Engineer: The target is the TRAM domain of RimO, the ribosomal protein uS12 methylthiotransferase from Ralstonia nicotianae. Its site spans several strands and their adjoining loops.

The target sequence is QRKVGKTLRVLVDEVNQDGGIGRSSADAPEIDGLVYIAPPSKPYKRYKAGDFVSVKITGADGHDLWGEV

The starting minibinder, 77 residues long, is SQQRKQQILRRAQRQARRLFRRAARLRRVVKRLKKQQRRQGSGIIAKNIIILESLVRLLISVAFKKLRDAQQEVQNQ

Predicted structure:
Amino acid sequence: QRKVGKTLRVLVDEVNQDGGIGRSSADAPEIDGLVYIAPPSKPYKRYKAGDFVSVKITGADGHDLWGEV
Amino acid sequence: SQQRKQQILRRAQRQARRLFRRAARLRRVVKRLKKQQRRQGSGIIAKNIIILESLVRLLISVAFKKLRDAQQEVQNQ
């Protein structure tokens, strides 16, 4: 949607071996959805809960987004 | 051809969107169960939470796999 192709700063909430879940740092928390974060493609792209990471958005559904670091 | 590559990517996006939507719905159910577990402390509720969390992770994993596989197929073209 409007955010596809853009890079957002995402606060990582959860991480497992299949990727992560986070939230955008936008100003409207009740409107902001989840950001699903792909597993890192390289070891140096590894992220953990509590990190702020730059996520390139590759898809969206309603307020929920997904992308890759 | 570019048309073929776009078809592969669009199909994968649709498939991933459906899986992420299902994961989001289940994740909301898990949140409700966790609130209920804190109030009631049921072993059955705890077991259901574990099962549904595993399903949420699987749905997310499959969604990203669909996207990854489509990208690789396009690269092989």

Analyst: All structures and outcomes here are computed predictions, not laboratory measurements. The target offers a hydrophobic patch of Ile21, Leu34, Tyr36 and Trp66, alongside acidic Glu14, Asp18, Asp32, Asp61 and Asp64. The binder meets it with two helices.

Engineer: Each variant is compared with the parent sequence, the best design so far, and every swap is in the binder. How does Arg17→Trp in helix 1 fare?

Analyst: It ranks far worse. Arginine hydrogen-bonds to the backbone of target Ala60 and lies against target Asp61 and Trp66. With tryptophan, the binder cannot be placed reliably. A bulky, neutral ring probably suits this acidic edge poorly.

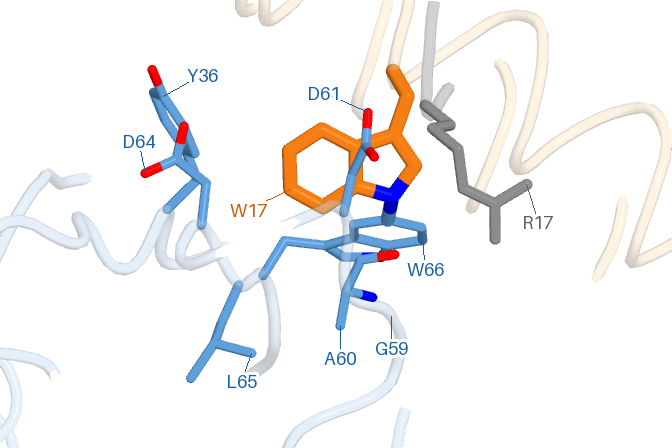
Arg17→Trp near target Ala60, Asp61 and Trp66, with the old side chain gray, the new one orange and target residues blue. These views use one predicted model apiece and draw its polar contacts as dashes; the description keeps to bonds found in a majority of the models.

Engineer: What about Arg27→Val, further along that helix?

Analyst: It underperforms in silico. Arginine forms a salt bridge with target Glu14 and covers target Ile21 and Leu34. Valine is probably too short for either job, though the variant's position is uncertain.

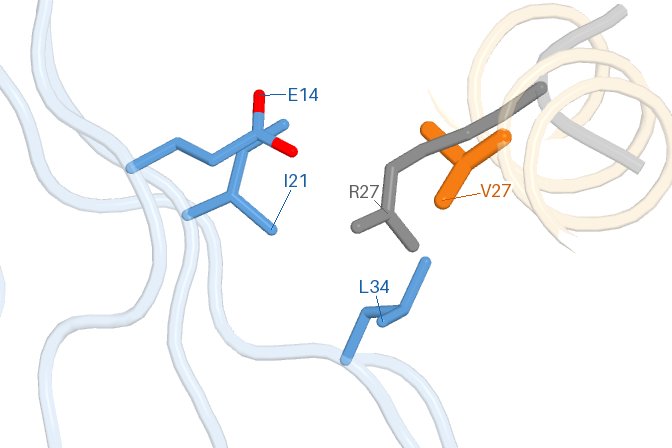
Arg27→Val beside target Glu14, Ile21 and Leu34.

Engineer: And Phe20→Ile, Ala23→Gly and Ala24→Gly, all in helix 1?

Analyst: Together they rank far worse. Phenylalanine rests against target Tyr36 and Trp66, and both alanines graze that tyrosine. The variant has no dependable placement. Losing the ring could matter, as could glycines loosening the helix, but the effects cannot be separated.

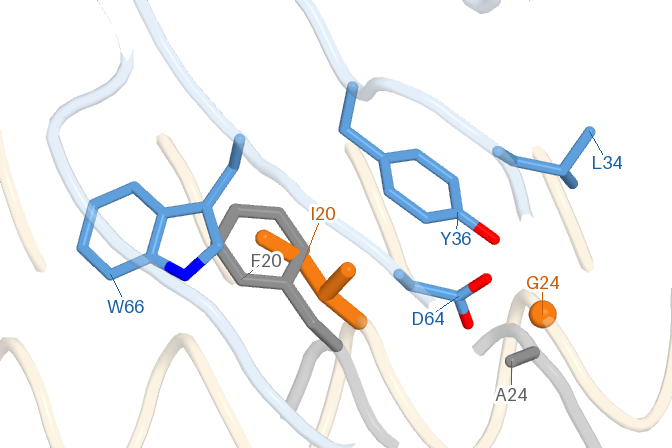
Phe20→Ile and Ala24→Gly with target Tyr36, Asp64 and Trp66.

Engineer: What do Arg10→Gln, Arg27→Tyr and Lys34→Arg do in the same helix?

Analyst: This variant ranks far better and becomes the parent sequence. Tyrosine trades the salt bridge to target Glu14 for a hydrogen bond, and lies against target Glu14, Ile21 and Leu34. Binder Arg34 now supplies a salt bridge to that glutamate, where lysine had no lasting contact. Position 10 has none before or after.

Elsewhere, binder Arg21 settles against target Asp61, and binder Ala23 and Ala24 engage target Tyr36, while binder Gln13 loses its hydrogen bond to the backbone of target Thr58. The ring and the new arginine plausibly divide the hydrophobic and charged jobs, but no swap is isolated.

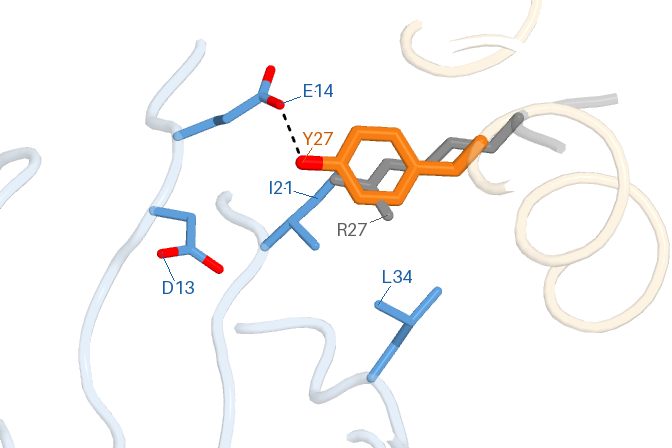
Arg27→Tyr beside target Glu14, Ile21 and Leu34.

Engineer: How about Phe20→His, with Leu67→Met in helix 2?

Analyst: The pair underperforms badly in silico. Phenylalanine contacts target Tyr36 and Trp66, whereas leucine only brushes the latter. The new contacts are unresolved. Histidine may be too polar here, although methionine could contribute.

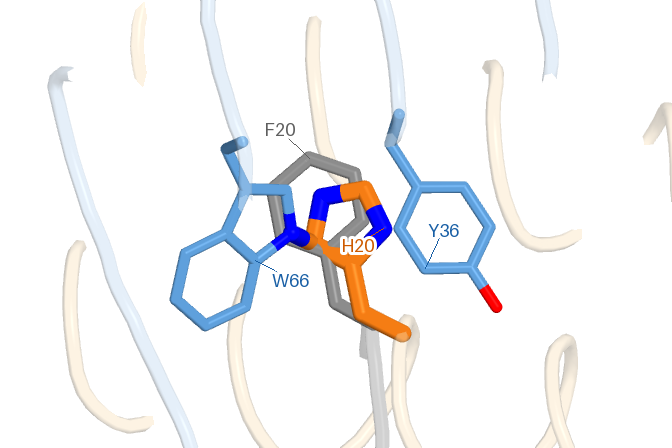
Phe20→His with target Tyr36 and Trp66.

Engineer: And Arg21→Ser in helix 1?

Analyst: That ranks worse. Arginine lies along target Asp61 and forms a salt bridge with it, while serine hardly reaches it. The lost charge pairing is the likely cost.

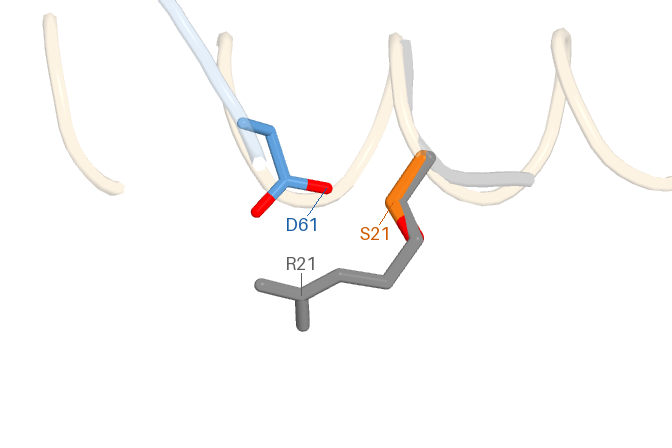
Arg21→Ser beside target Asp61.

Engineer: In helix 2, what comes of Arg57→Met, Ile60→Leu and Phe64→Tyr?

Analyst: They rank far worse. In the parent sequence, arginine touches target Asn16, isoleucine covers target Ile21 and Tyr36, and phenylalanine nestles among target Tyr36, Ile37, Ala38, Pro39 and Trp66. No trustworthy arrangement emerges for the variant. The added hydroxyl might crowd that niche, but any of the swaps could be responsible.

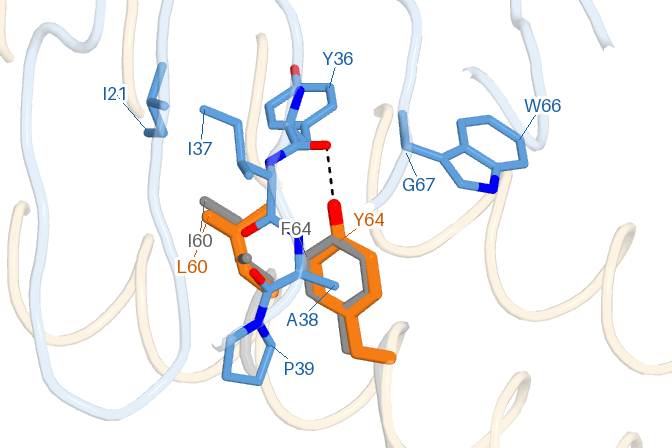
Phe64→Tyr and Ile60→Leu with target Ile21, Tyr36, Pro39 and Trp66.

Engineer: Back in helix 1, what about Arg17→Lys, Phe20→Val and Lys31→Arg?

Analyst: This set also ranks far worse. The original arginine leans on target Asp61 and Trp66, phenylalanine meets the target's aromatic pair, and lysine forms a salt bridge with target Asp32. The variant's contacts are uncertain. Charge is preserved, so suspicion falls on the lost ring, without proof.

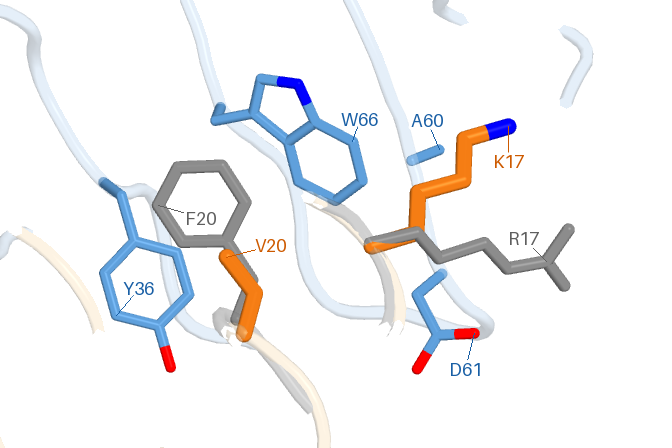
Phe20→Val and Arg17→Lys laid onto the parent's pose, near target Tyr36, Asp61 and Trp66.

Engineer: And Phe20→Val alone?

Analyst: It ranks far worse, so this swap suffices for a large drop. The binder has no convincing placement, probably because a small, branched side chain cannot span target Tyr36 and Trp66 as phenylalanine does.

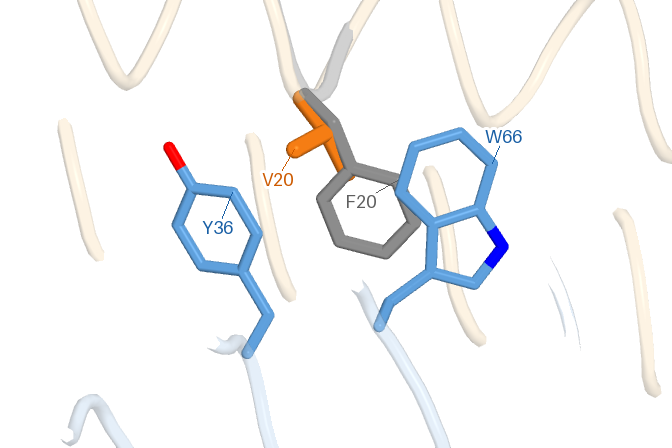
Phe20→Val laid onto the parent's pose, beside target Tyr36 and Trp66.

Engineer: What happens with Arg28→Gln and Lys31→Tyr in helix 1, plus Ser61→Arg in helix 2?

Analyst: The variant underperforms by a wide margin in silico. Binder Arg28 pairs with target Asp64 and rests on target Leu34, binder Lys31 pairs with target Asp32, and the serine touches target Asp18. The replacements cannot be located with confidence. Removing positive charges from beside the aspartates is one plausible cause.

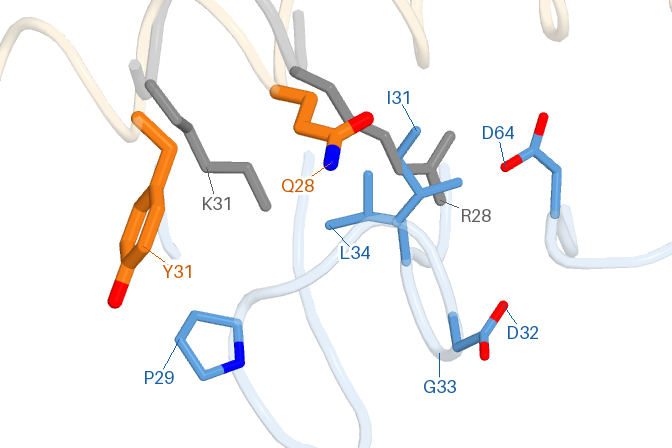
Arg28→Gln and Lys31→Tyr near target Asp32, Leu34 and Asp64.

Engineer: How do Ile60→Gly and Phe64→Asn fare in helix 2?

Analyst: They rank far worse. Both original side chains cover hydrophobic surface around target Tyr36. Glycine has no side chain and asparagine is small and polar, so that cover presumably disappears, though no reliable complex is predicted.

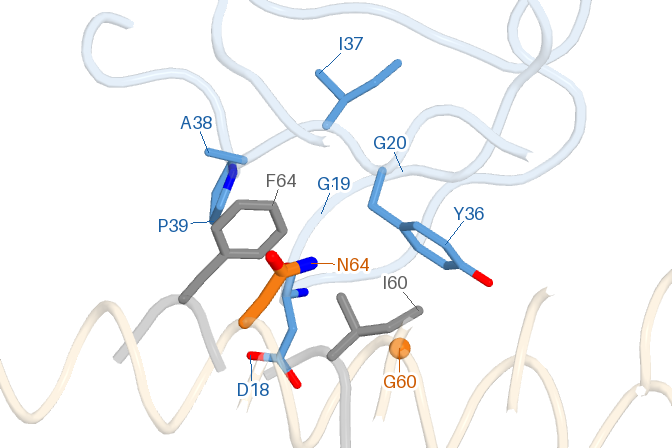
Phe64→Asn and Ile60→Gly with target Gly19, Tyr36, Ala38 and Pro39.

Engineer: What about Arg17→Gln in helix 1?

Analyst: It ranks worse. Glutamine keeps arginine's contacts with target Asp61 and Trp66 and adds a hydrogen bond to the aspartate. Binder Gln13 regains its bond to target Thr58, while binder Arg21 stops packing against target Asp61. These contacts don't clearly explain the drop, but the missing positive charge may matter.

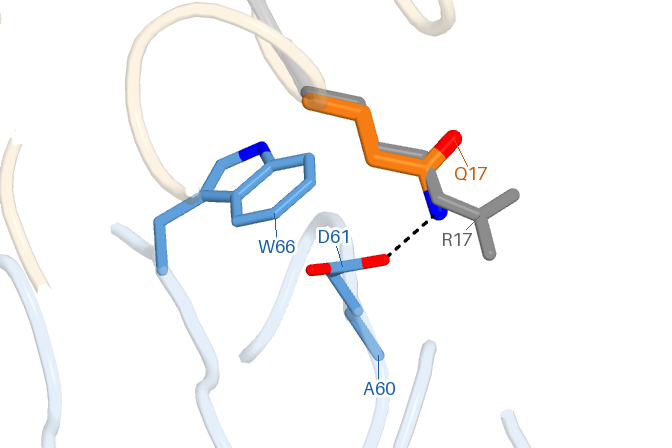
Arg17→Gln near target Ala60, Asp61 and Trp66.

Engineer: And Phe20→Leu with the reversions Tyr27→Arg and Arg34→Lys?

Analyst: That combination ranks far worse. The binder sits differently, and none of the new residues keeps a stable hold on the target. The old ones engage target Glu14 and the hydrophobic patch. Since earlier swaps are undone too, leucine's share is unknown.

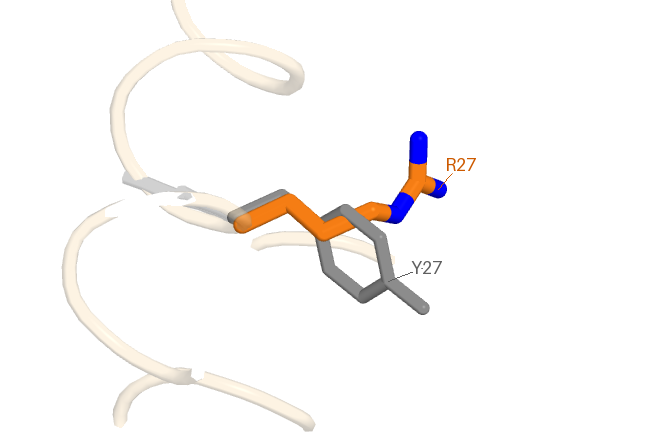
Tyr27→Arg, with the parent binder laid onto the variant's pose.

Engineer: What does Ile60→Met do in helix 2?

Analyst: It outperforms the parent sequence in silico and is carried forward. Methionine keeps isoleucine's contacts with target Ile21 and Tyr36 and also reaches target Gly19 and Gly20. The bond from binder Gln13 to target Thr58 returns. A longer, flexible chain probably fits better over the backbone that glycines leave exposed.

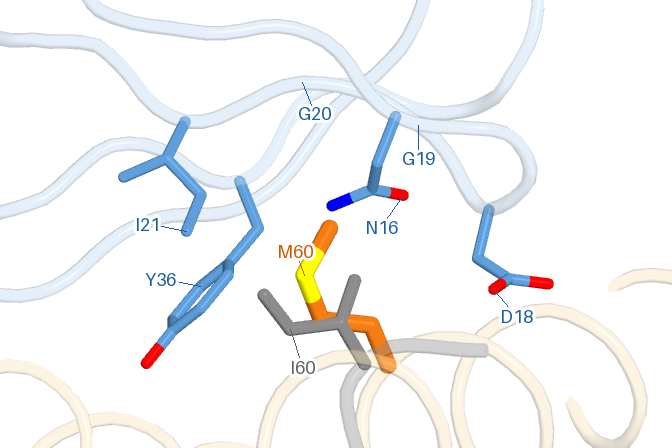
Ile60→Met with target Gly19, Gly20, Ile21 and Tyr36.

Engineer: How about Ala24→Ser in helix 1 with Arg57→Trp in helix 2?

Analyst: The pair ranks better, and both join the parent sequence. Serine keeps alanine's backbone hydrogen bond to target Tyr36 and adds side-chain bonds to target Tyr36 and Asp64. Where arginine meets only target Asn16, tryptophan also spreads over target Glu14, Val15, Gly19, Gly20 and Ile21. Binder Gln13, Phe20 and Ser61 lose hydrogen bonds to target Thr58, Tyr36 and Asp18, respectively. The broad ring, the hydroxyl or both apparently outweigh those losses.

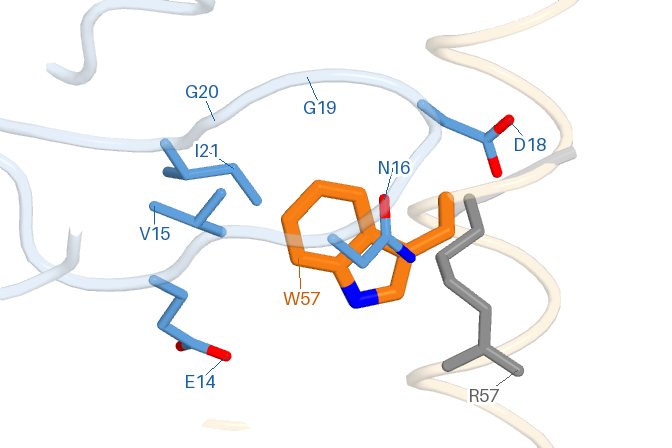
Arg57→Trp with target Glu14, Val15, Asn16, Gly19, Gly20 and Ile21.

Engineer: What comes of Arg17→Ser, Arg21→Gln and Arg28→Met in helix 1?

Analyst: In silico, they underperform heavily. Binder Arg17 and Arg21 both meet target Asp61, while binder Arg28 forms salt bridges with target Asp32 and Asp64. The neutral replacements leave the binder's position unresolved, plausibly because it no longer complements this acidic edge.

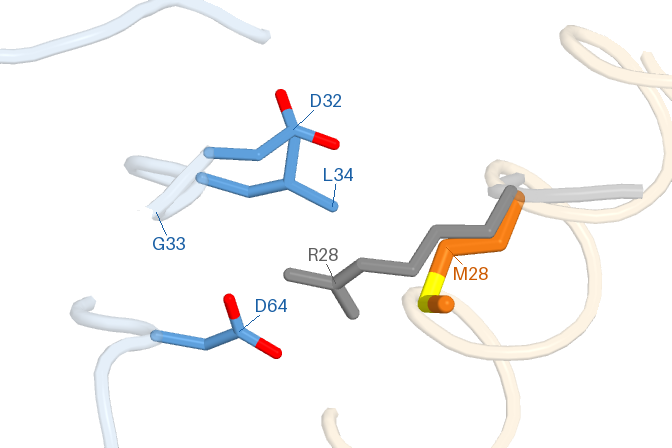
Arg28→Met laid onto the parent's pose, near target Asp32, Leu34 and Asp64.

Engineer: And Arg17→Tyr with Phe64→Leu, one in each helix?

Analyst: They rank far worse. Arginine lies against target Asp61 and Trp66, and phenylalanine against target Tyr36, Ile37, Ala38 and Trp66. Where the replacements sit is unclear. Losing the charge, the phenyl ring or both could explain it.

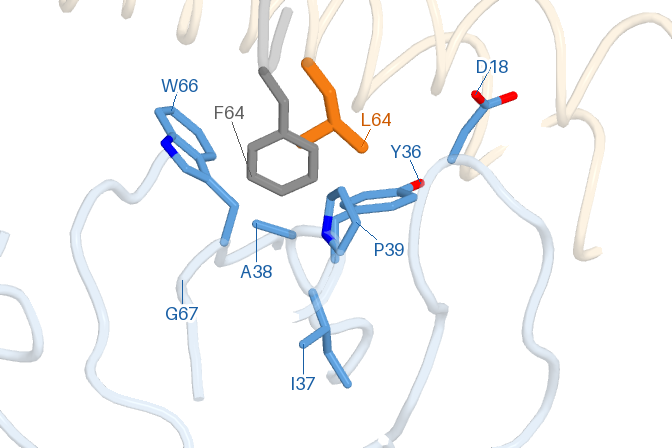
Phe64→Leu among target Tyr36, Ile37, Ala38 and Trp66.

Engineer: Which design is best overall?

Analyst: The one carrying Arg10→Gln, Ala24→Ser, Arg27→Tyr, Lys34→Arg, Arg57→Trp and Ile60→Met. It ranks far better than the start, and its interface is confidently predicted.

Its sequence is SQQRKQQILQRAQRQARRLFRRASRLYRVVKRLRKQQRRQGSGIIAKNIIILESLVWLLMSVAFKKLRDAQQEVQNQ

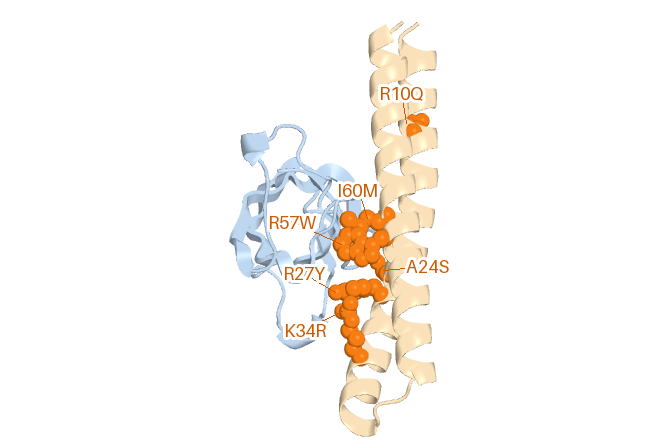
The whole final complex, with the target pale blue, the binder pale orange and side chains that differ from the start as orange spheres.

Engineer: So what does this target want from a binder?

Analyst: The predictions favor a hydrophobic center bordered by positive charge. Binder Phe20 and Phe64 supply rings for target Tyr36 and Trp66, and binder Tyr27 covers target Ile21 and Leu34. Flexible Met60 and broad Trp57 on the binder extend the cover over the target's glycines, while small, polar binder Ser24 adds hydrogen bonds. Around them, binder Arg17, Arg21, Arg28, Lys31 and Arg34 meet the target's acidic groups.

Single swaps support binder Arg17, Phe20, Arg21 and Met60 most directly; the other preferences rest on combined changes. The predictions argue against neutralizing the basic border, shrinking position 27 to valine, replacing either phenylalanine, or putting glycine into the contacting helices.